Scientist: The target is a HEAT repeat-containing protein from Marinilabiliaceae, or possibly one domain of it. The site is a mostly helical surface near its N-terminus, and the binder is an antibody Fv.

Target sequence: MDWQYQLDKLFETVSKEEVVLFISSHPGEIPNMIKIIKQSSEKSAWRAAWIIDLIYRDKPSLIKPYIKELLNILLETPYNGVRRSLLKIIQSEPPSATEDGRLLDKCFRWIVSPTIPTAVRVHAMHYISQLLPSYPELKNEFILCLETALNDENKGIKTKARNLLKQIEQVGVP

Starting binder: VH: QVQLQQSGAELVRPGTSVKVSCKASGYTFTFDLFEWIKQRPGQGLEWIGVINAYFLKTNYNEKFRVKATLTADKSSSTAYMQLSSLTSDDSAVYFCARNFLEYWGQGTLVTVSA VL: DIVMTQAAPSVPVTPGESVSISCRSSKSLLSSDGYNDLFWFLQRPGQSPQVLIYRASNRISGVPDRFSGSGSGTAFTLRISRVEAEDVGVYYCMQDLKPPYTFGSGTRLEIK

Predicted structure:
């Protein structure tokens, strides 16, 4: 039977914490989980991405070998639940491991899009902010993007945007 | 490659108990789930329940909750089913299965006779 | 409990012909993930059941492609093309949407 079926049925008998413990004790199965994220229905894909994020939070060394693959999936996925988990992982890694012009473009678009979930937009702001030391030429566009976000109805978006604008002002000379 | 070897046939008296074993061999990296199925002679199949041998968690068909007790020993890859207070209605072939019913044992005939 | 009904207790077939075996459930087997949670098994005389199909249409590795499953919701069909002598036995459907998992009463495939 395929891995997607087995994972879906396992949730009928054990908790997500138990699934995380099981996969972490069998790290050779991580590629199978990543395949589910790429190839499966929305619910299966976001549950698999969620499990990968939980493993990353506990034992990041198990997931680090797959960061480039996860980035490529993040670029292609139509699913917001997958975007949330994968961008959370990507923005937690060093910029040198995750810098990508295609992802940068998507993050600028996501930040100002009301159809994108708050968590994804916040993670996108964080991702771009980490690139500023290496790519100061992004500063002006990012400031405009953040100023637009200050008008957002969502308090979390406004707060993140305000904090980042303050950080840029405090550190920025020229 | 996955193989399930069940214990031999049992002839027992009403009111007693019997314990059927199921030993798994061969590699499986999927979950440590053992399922049990009852088949009465000339009749269909009934799902008894499942045990996760890694976490020792069980889920029973309510019909069998009092009748059957599922246990497992992870170190020997062996699952057990104990049937209690046996009656003639318990006479059947009992199968263990693994990997969500993909692999089946050979069955164990239990005969309850007066 | 979900009741599984196989209306035909037996189906005769001439070797080389195709046959269909029907199964109905008392409730929709469509899961929240968009899958139909239905198994097909074959039990040959004196043997343990063998899984042929899961999720209504997914063949188990090693099962010939002349076996195919179809259907959705409450009505399901196992089709066997070019029936061979080794296909003789009792075919069971089973739902695995919700415990307790429940089986149909079986349909015996008989060679004419």
């Amino acid at each position: 039977m395929d891995w997607q079926y087995q994972l879906d049925k396992l949730f009928e008998t054990v908790s997500k914490e138990e699934v995380v413990l099981f996969i972490s004790s069998h790290p050779g199965e991580i590629p199978n989980m990543i395949k589910i994220i790429k190839q499966s229905s929305e619910k299966s894909a976001w549950r698999a991405a969620w499990i990968i994020d939980l493993i990353y939070r506990d034992k990041p060394s198990l997931i680090k070998p797959y960061i480039k693959e996860l980035l490529n999936i993040l670029l292609e996925t139509p699913y917001n639940g997958v975007r949330r988990s994968l961008l959370k992982i990507i923005q937690s890694e060093p910029p040198s491991a995750t810098e990508d012009g295609r992802l940068l473009d998507k993050c600028f678009r996501w930040i100002v899009s009301p159809t994108i979930p708050t968590a994804v937009r916040v993670h996108a702001m964080h991702y771009i902010s980490q690139l500023l030391p290496s790519y100061p030429e992004l500063k002006n566009e990012f400031i405009l993007c953040l100023e637009t976000a200050l008008n957002d109805e969502n308090k979390g978006i406004k707060t993140k945007a305000r904090n980042l604008l303050k950080q840029i002002e405090q550190v920025g000379v020229p | 490659q996955v193989q399930l070897q069940q214990s031999g046939a049992e002839l027992v008296r009403p009111g007693t108990s019997v314990k059927v074993s199921c030993k798994a061999s061969g590699y499986t990296f999927t979950f440590d789930l053992f399922e049990w199925i009852k088949q009465r002679p000339g009749q269909g199949l009934e799902w008894i329940g499942v045990i996760n041998a890694y976490f020792l968690k069980t889920n029973y068909n309510e019909k069998f909750r009092v009748k059957a007790t599922l246990t497992a020993d992870k170190s020997s890859s062996t699952a057990y089913m104990q049937l209690s207070s046996l009656t003639s209605d318990d006479s059947a072939v009992y199968f263990c299965a693994r990997n969500f019913l993909e692999y089946w044992g050979q069955g164990t005939l239990v005969t309850v006779s007066a | 409990d979900i009741v599984m009904t196989q209306a035909a207790p037996s189906v005769p077939v001439t070797p080389g012909e195709s046959v269909s075996i029907s199964c109905r459930s008392s409730k929709s087997l469509l899961s929240s993930d968009g899958y139909n949670d239905l198994f097909w098994f074959l039990q040959r005389p004196g043997q343990s059941p063998q899984v042929l199909i899961y999720r209504a249409s997914n063949r188990i590795s090693g099962v010939p492609d002349r076996f195919s499953g179809s259907g959705s919701g409450t009505a399901f069909t196992l089709r066997i093309s070019r029936v061979e002598a080794e296909d003789v036995g009792v075919y069971y459907c089973m739902q695995d949407l919700k415990p307790p998992y429940t089986f149909g009463s079986g349909t015996r495939l008989e060679i004419k």

Colleague: The structures and binding changes we discuss are all computed, with nothing measured. H: and L: mark the binder's heavy and light chains, and unprefixed residues are the target's. Numbering is sequential along each chain. We compare each mutant with the parent, the best design so far.

Scientist: Take H:N52M + H:N59R, in CDR-H2. H:Asn52 only grazes Leu10 and Val14, and H:Asn59 has no consistent contact. Which binds more tightly, mutant or parent?

Colleague: The mutant is predicted to, and it becomes the parent. H:Met52 packs against Leu10, Val14 and Phe22, while H:Arg59 hydrogen-bonds to the Glu12 backbone. Methionine plausibly suits that hydrophobic patch better than a polar amide, though this pair alone cannot assign the credit.

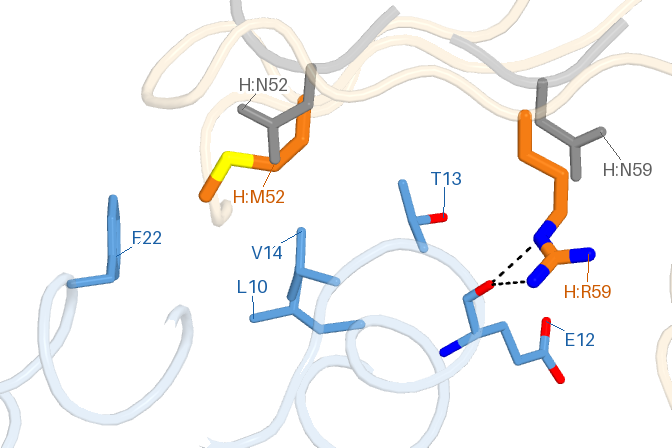
H:N52M + H:N59R near Leu10, Glu12, Val14 and Phe22, with old side chains gray, new ones orange and target residues blue. Dashes in these pictures mark polar contacts in a single prediction; a bond that most other predictions lack is treated as absent in the text.

Scientist: In CDR-L1, L:Tyr35 now just brushes Gln4 and Ser41. How does L:Y35G look for binding?

Colleague: Promising: predicted binding improves, so the mutation is carried forward. Glycine makes no lasting contact. Elsewhere H:Thr30 meets Trp3, and L:Asp33 stops packing against Lys43. Removing a bulky, little-used ring may let the binder settle differently, but the contacts offer no clear explanation.

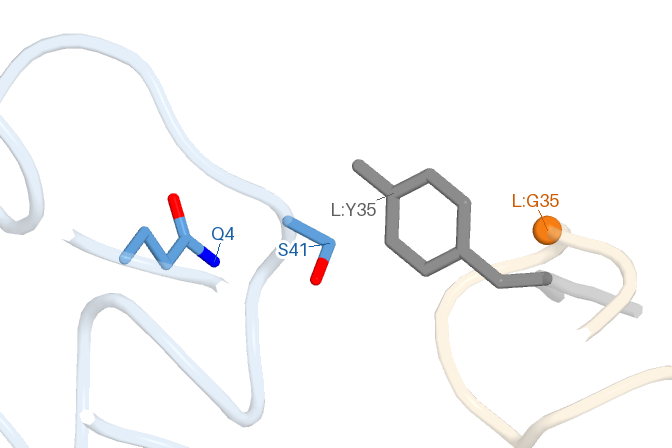
L:Y35G with the target's Gln4 and Ser41.

Scientist: In CDR-H1, H:Phe31 lies against Trp3, Gln6, Leu7, Leu10 and Phe22, while H:Asp32 hardly reaches Phe22. Is H:F31L + H:D32I likely to make the binder stickier?

Colleague: No, it is predicted to be far less sticky, and no reliable bound structure emerges. Leucine may fill that broad, partly aromatic patch less well than a phenyl ring, but replacing the aspartate could also matter.

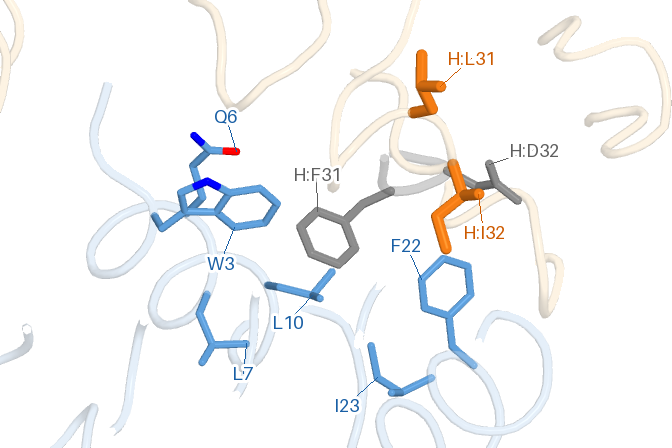
H:F31L + H:D32I beside Trp3, Gln6, Leu7, Leu10 and Phe22.

Scientist: Consider H:F100Q + L:R55W. H:Phe100 in CDR-H3 contacts Met1, Tyr5 and Lys9. L:Arg55 in CDR-L2 rests on Tyr5 and forms a salt bridge with Asp8. Does mutant or parent hold tighter?

Colleague: The parent, by a wide computed margin, and the mutant's placement is uncertain. Glutamine brings a polar group into a packing position, and tryptophan cannot supply the charge that pairs with Asp8. Either could be responsible.

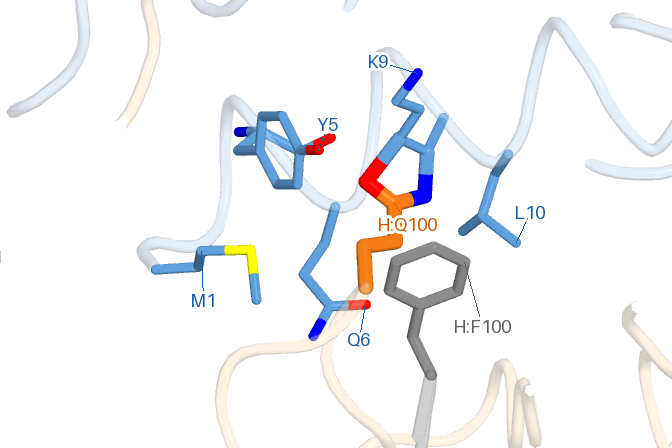
H:F100Q among Met1, Tyr5, Gln6, Lys9 and Leu10.

Scientist: H:Asn99, also in CDR-H3, sits against Gln6. What is the outlook for H:N99W?

Colleague: Poor; modelled binding deteriorates sharply, with no dependable pose to inspect. My inference is that an indole is too large for the space asparagine occupies, or that it distorts the loop.

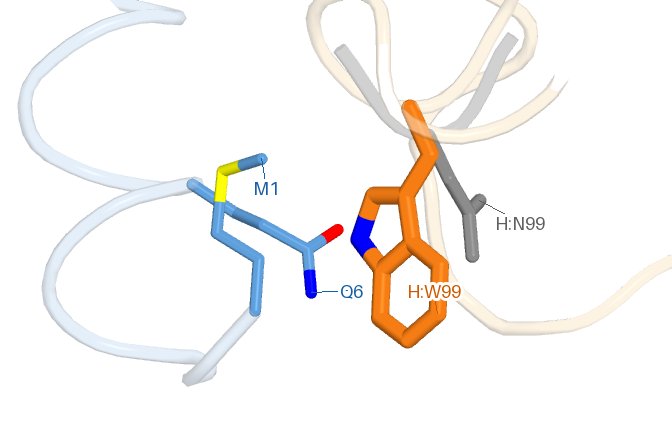
H:N99W next to Met1 and Gln6.

Scientist: L:R55G + L:D96E changes the arginine touching Tyr5 and Asp8, along with L:Asp96 in CDR-L3. That aspartate hydrogen-bonds to Tyr5 and holds Lys9 through packing, a salt bridge and a backbone hydrogen bond. Is this likely to be stickier?

Colleague: No, expected binding is much weaker, and the bound arrangement is unresolved. Glycine removes the partner for Asp8. Glutamate keeps the negative charge, but its extra length may spoil the fit to Tyr5 and Lys9. The two effects cannot be separated here.

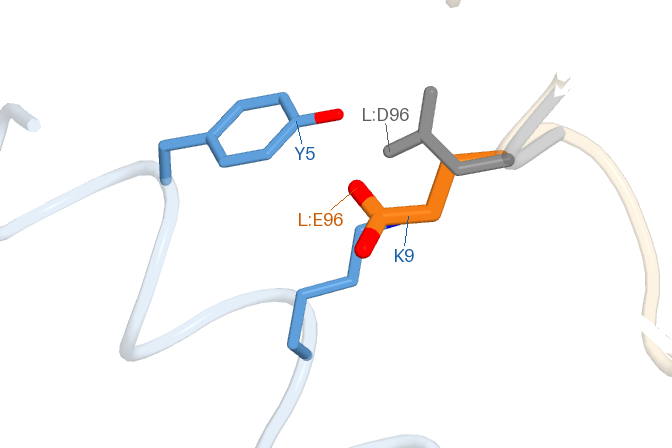
L:D96E, laid onto the parent's pose, with Tyr5 and Lys9.

Scientist: H:F31I + L:Y54R alters the phenylalanine on the Trp3 patch and a framework residue, L:Tyr54, which packs against Met1, Asp2 and Tyr5 and hydrogen-bonds to Asp2's side chain and backbone. Which binds better, this or the parent?

Colleague: The parent does, by far, in the prediction. H:Ile31 keeps most of the patch but misses Leu7. L:Arg54 touches only Met1, and H:Glu102 loses its hold on that residue. Although arginine might seem a natural partner for Asp2, no salt bridge appears. A looser grip on the N-terminus and thinner packing at H:31 may both contribute.

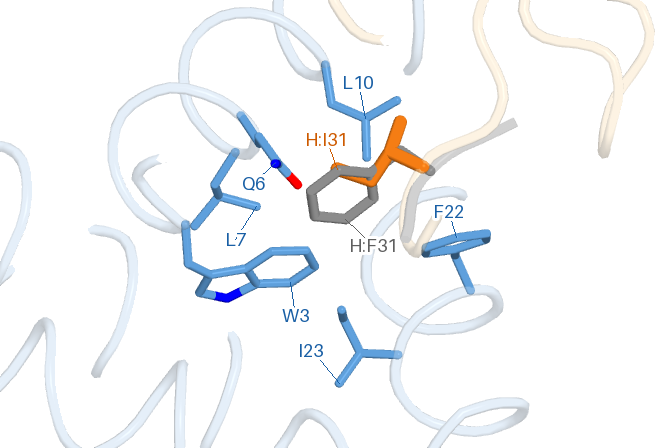
H:F31I facing Trp3, Gln6, Leu7, Leu10 and Phe22.

Scientist: H:Leu33 in CDR-H1 contacts Leu10, and H:Met52 covers Leu10, Val14 and Phe22. How does H:L33V + H:M52N look?

Colleague: Unfavorable; computed binding declines. H:Val33 scarcely reaches Leu10, and H:Asn52 only skims Leu10, Thr13 and Val14. This surface seems to prefer longer nonpolar side chains, though each mutation's share is unknown.

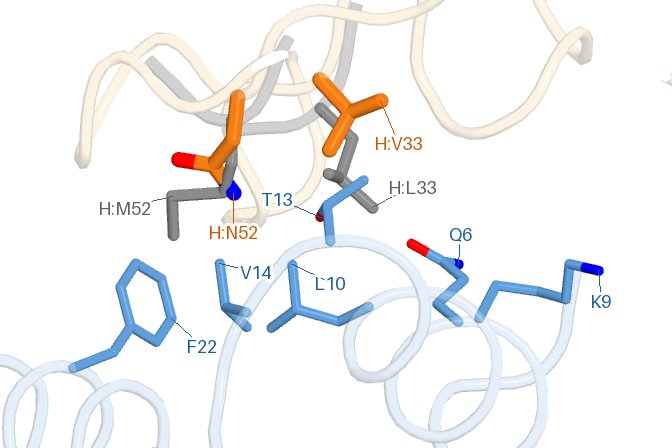
H:L33V + H:M52N around Leu10, Thr13, Val14 and Phe22.

Scientist: H:Phe55 in CDR-H2 leans on Glu18 and Leu21. Would H:F55Y make the binder stickier?

Colleague: No, the prediction is far less sticky, and the mutant cannot be placed with confidence. Only a hydroxyl is added. It might crowd the site or be buried without a partner, but there are no contacts to confirm that.

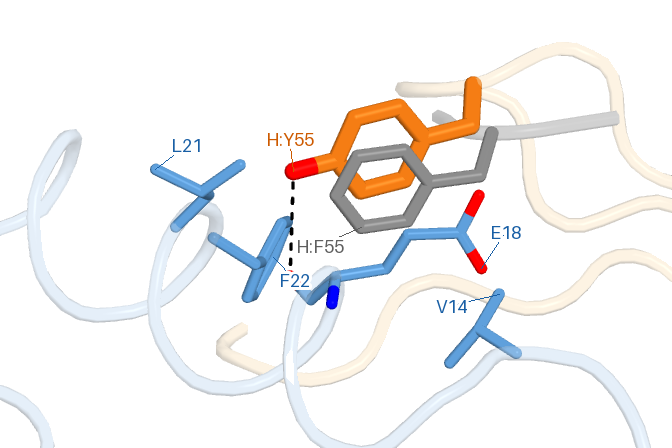
H:F55Y alongside Val14, Glu18, Leu21 and Phe22.

Scientist: H:R59N restores the starting asparagine where H:Arg59 bonds to the Glu12 backbone. Which is tighter, mutant or parent?

Colleague: Neither; their predicted binding looks about equivalent, so the parent keeps arginine. In this setting H:Asn59 makes the same backbone hydrogen bond, so positive charge seems unnecessary. That also suggests H:N52M supplies most of the first mutant's gain.

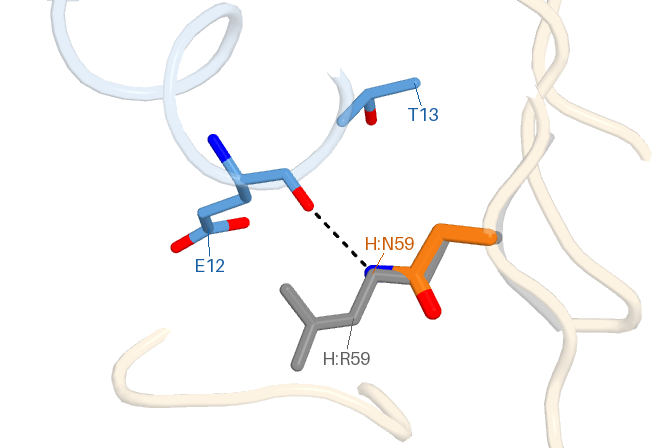
H:R59N with Glu12 and Thr13.

Scientist: And how does H:R59A look, at that same contact with Glu12?

Colleague: Poor; predicted binding falls steeply. Alanine has no stable contact, and the packing of H:Leu33 on Leu10 and H:Met52 on Phe22 is lost too. Arginine and asparagine can both donate a side-chain hydrogen bond, which may steady the surrounding interface.

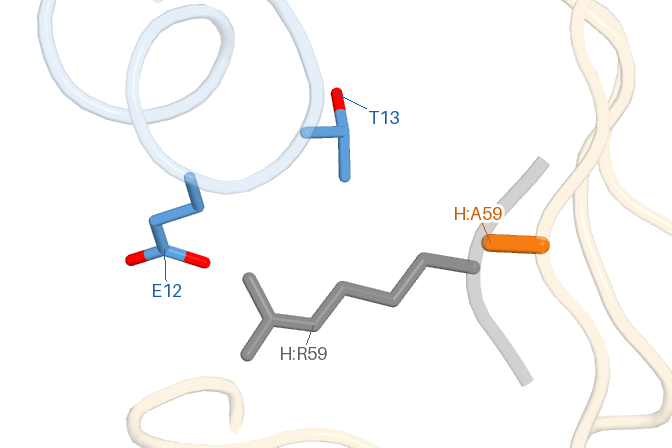
H:R59A with Glu12 and Thr13.

Scientist: H:L33W + L:Y101V replaces the leucine on Leu10 and a CDR-L3 tyrosine that hydrogen-bonds to Glu12. Is it likely to be stickier?

Colleague: No, it is modelled as much less sticky. H:Trp33 reaches Leu10 and Thr13, but L:Val101 loses Glu12. The binder shifts, and H:Phe31 comes off Trp3 and Gln6. The larger ring may push the binder out of position, the missing hydrogen bond may let it slip, or both.

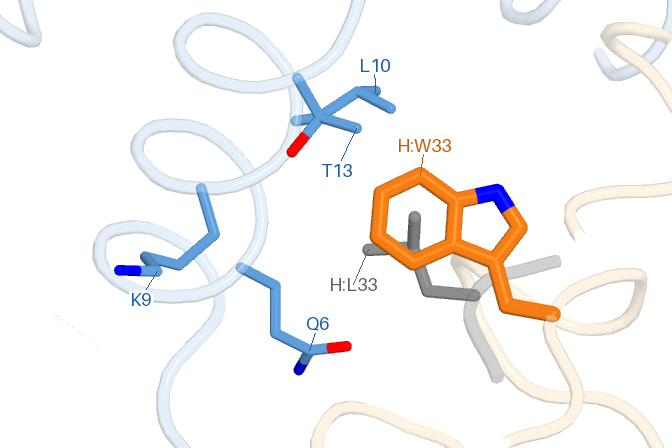
H:L33W near Gln6, Lys9, Leu10 and Thr13.

Scientist: H:F55L + L:R55L changes the ring on Glu18 and Leu21 and the arginine on Tyr5 and Asp8. Does this mutant or the parent bind more tightly?

Colleague: The parent is expected to, by a long way, and the mutant yields no trustworthy pose. Leucine offers less surface than phenylalanine and cannot replace arginine's salt bridge. Every mutant replacing L:Arg55 so far fares badly, but each carries another mutation, so its importance remains an inference.

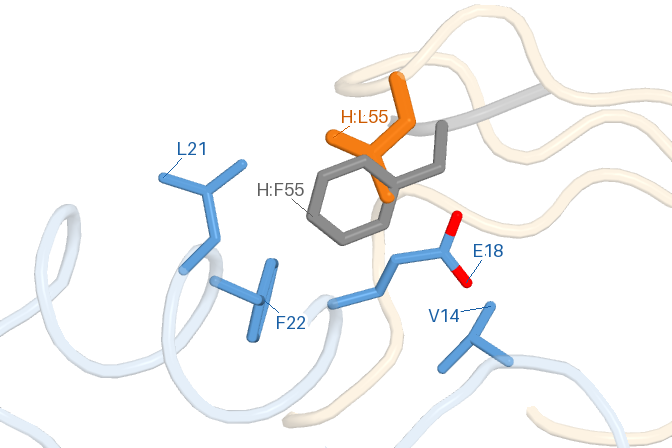
H:F55L beside Val14, Glu18, Leu21 and Phe22.

Scientist: H:Tyr54 in CDR-H2 packs against Phe22 and His26 and hydrogen-bonds to Ser25. How does H:Y54V look?

Colleague: Poor again; computed binding drops greatly. Valine retains only Phe22, and neighboring packing suffers, including H:Phe31 on Leu7 and H:Met52 on Phe22. It is probably too short to span this patch, and it has no hydroxyl for Ser25.

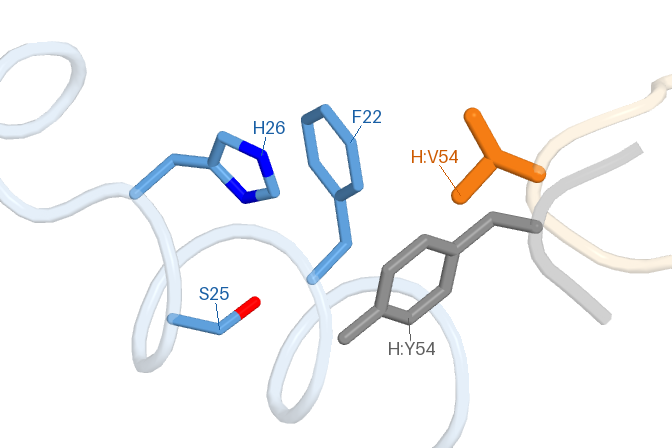
H:Y54V with Phe22, Ser25 and His26.

Scientist: L:D96W replaces the aspartate that bonds to Tyr5 and pairs with Lys9. Should we expect a stickier binder?

Colleague: No, it is predicted to be less sticky. L:Trp96 packs against both residues and keeps the backbone bond to Lys9, but the salt bridge and the hydrogen bond to Tyr5 disappear. Extra packing apparently does not repay those polar interactions.

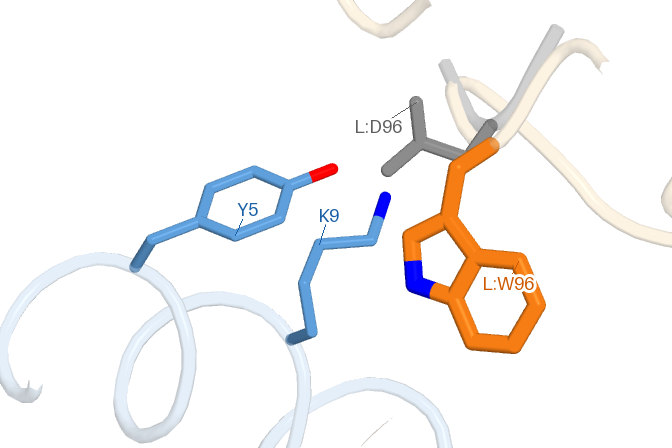
L:D96W next to Tyr5 and Lys9.

Scientist: H:F100V changes the CDR-H3 ring that touches Met1, Tyr5 and Lys9. Which binds more tightly, mutant or parent?

Colleague: The mutant, according to the prediction, and it becomes the parent. H:Val100 keeps those contacts and adds Gln6. Elsewhere H:Phe29 gains packing on Trp3, Phe22 and His26, while H:Thr30 leaves Trp3. A compact side chain that stays nonpolar may let the neighboring loop seat better.

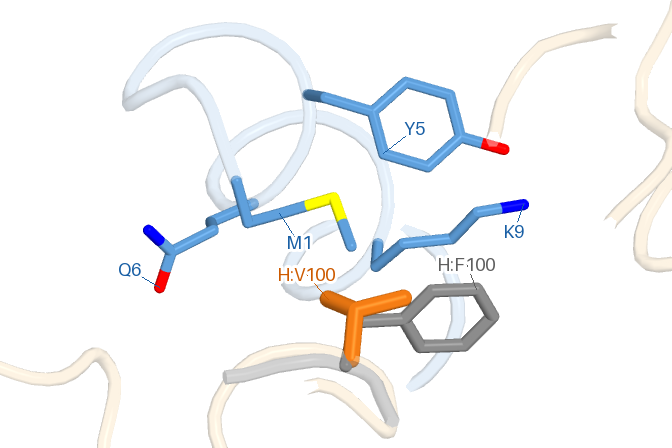
H:F100V among Met1, Tyr5, Gln6 and Lys9.

Scientist: How does H:Y54W look, at the tyrosine that touches Phe22 and His26 and bonds to Ser25?

Colleague: Unfavorable; modelled binding is far weaker. H:Trp54 lies against Phe22, Ser25 and His26, but the hydrogen bond is gone. Valine loses it too, which suggests that tyrosine's particular shape and hydroxyl matter more than bulk.

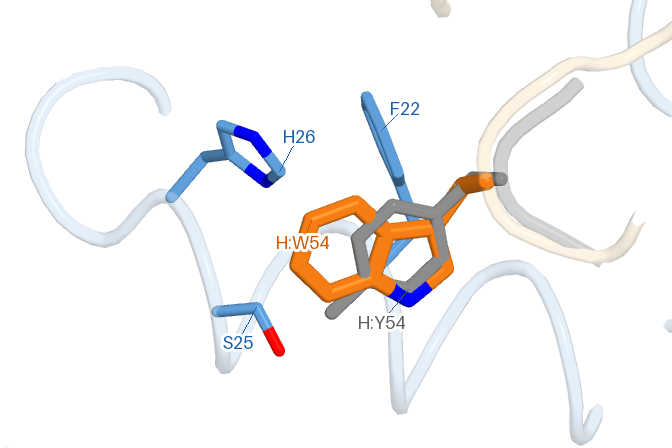
H:Y54W with Phe22, Ser25 and His26.

Scientist: Which design is best overall?

Colleague: The one carrying H:N52M + H:N59R + H:F100V + L:Y35G. It is predicted to bind far better than the start, with a confidently modelled interface.

Final binder: VH: QVQLQQSGAELVRPGTSVKVSCKASGYTFTFDLFEWIKQRPGQGLEWIGVIMAYFLKTRYNEKFRVKATLTADKSSSTAYMQLSSLTSDDSAVYFCARNVLEYWGQGTLVTVSA VL: DIVMTQAAPSVPVTPGESVSISCRSSKSLLSSDGGNDLFWFLQRPGQSPQVLIYRASNRISGVPDRFSGSGSGTAFTLRISRVEAEDVGVYYCMQDLKPPYTFGSGTRLEIK

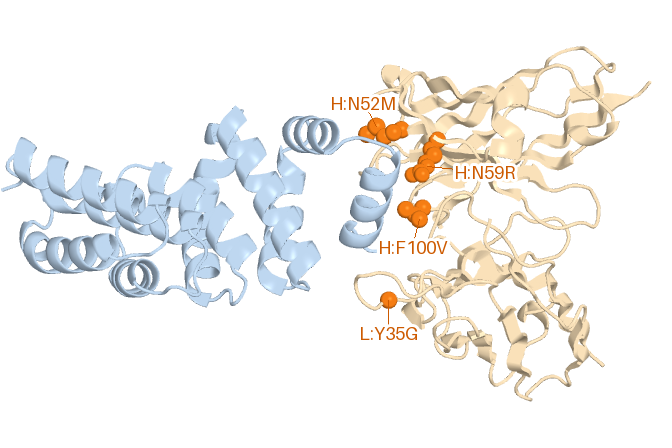
The whole final complex, with the target pale blue, the binder pale orange and side chains that differ from the start as orange spheres.

Scientist: So what does this target want from a binder?

Colleague: The predictions favor nonpolar cover over Trp3, Leu10, Val14 and Phe22, supplied by H:Phe29, H:Phe31, H:Leu33 and H:Met52, though that evidence comes from contacts and paired mutations. They favor phenylalanine at H:55 beside Leu21, compact valine at H:100 against Met1 and Tyr5, and glycine over tyrosine at L:35.

Around that packing, they favor well-placed polar groups: H:Tyr54 for Ser25, L:Asp96 for Tyr5 and Lys9, and a hydrogen-bond donor at H:59 for the Glu12 backbone. L:Tyr54, L:Arg55 and L:Tyr101 look worth keeping, although none is changed alone. The predictions argue against tryptophan at H:99, an added hydroxyl at H:55, and trading a hydrogen bond or salt bridge for a bigger ring.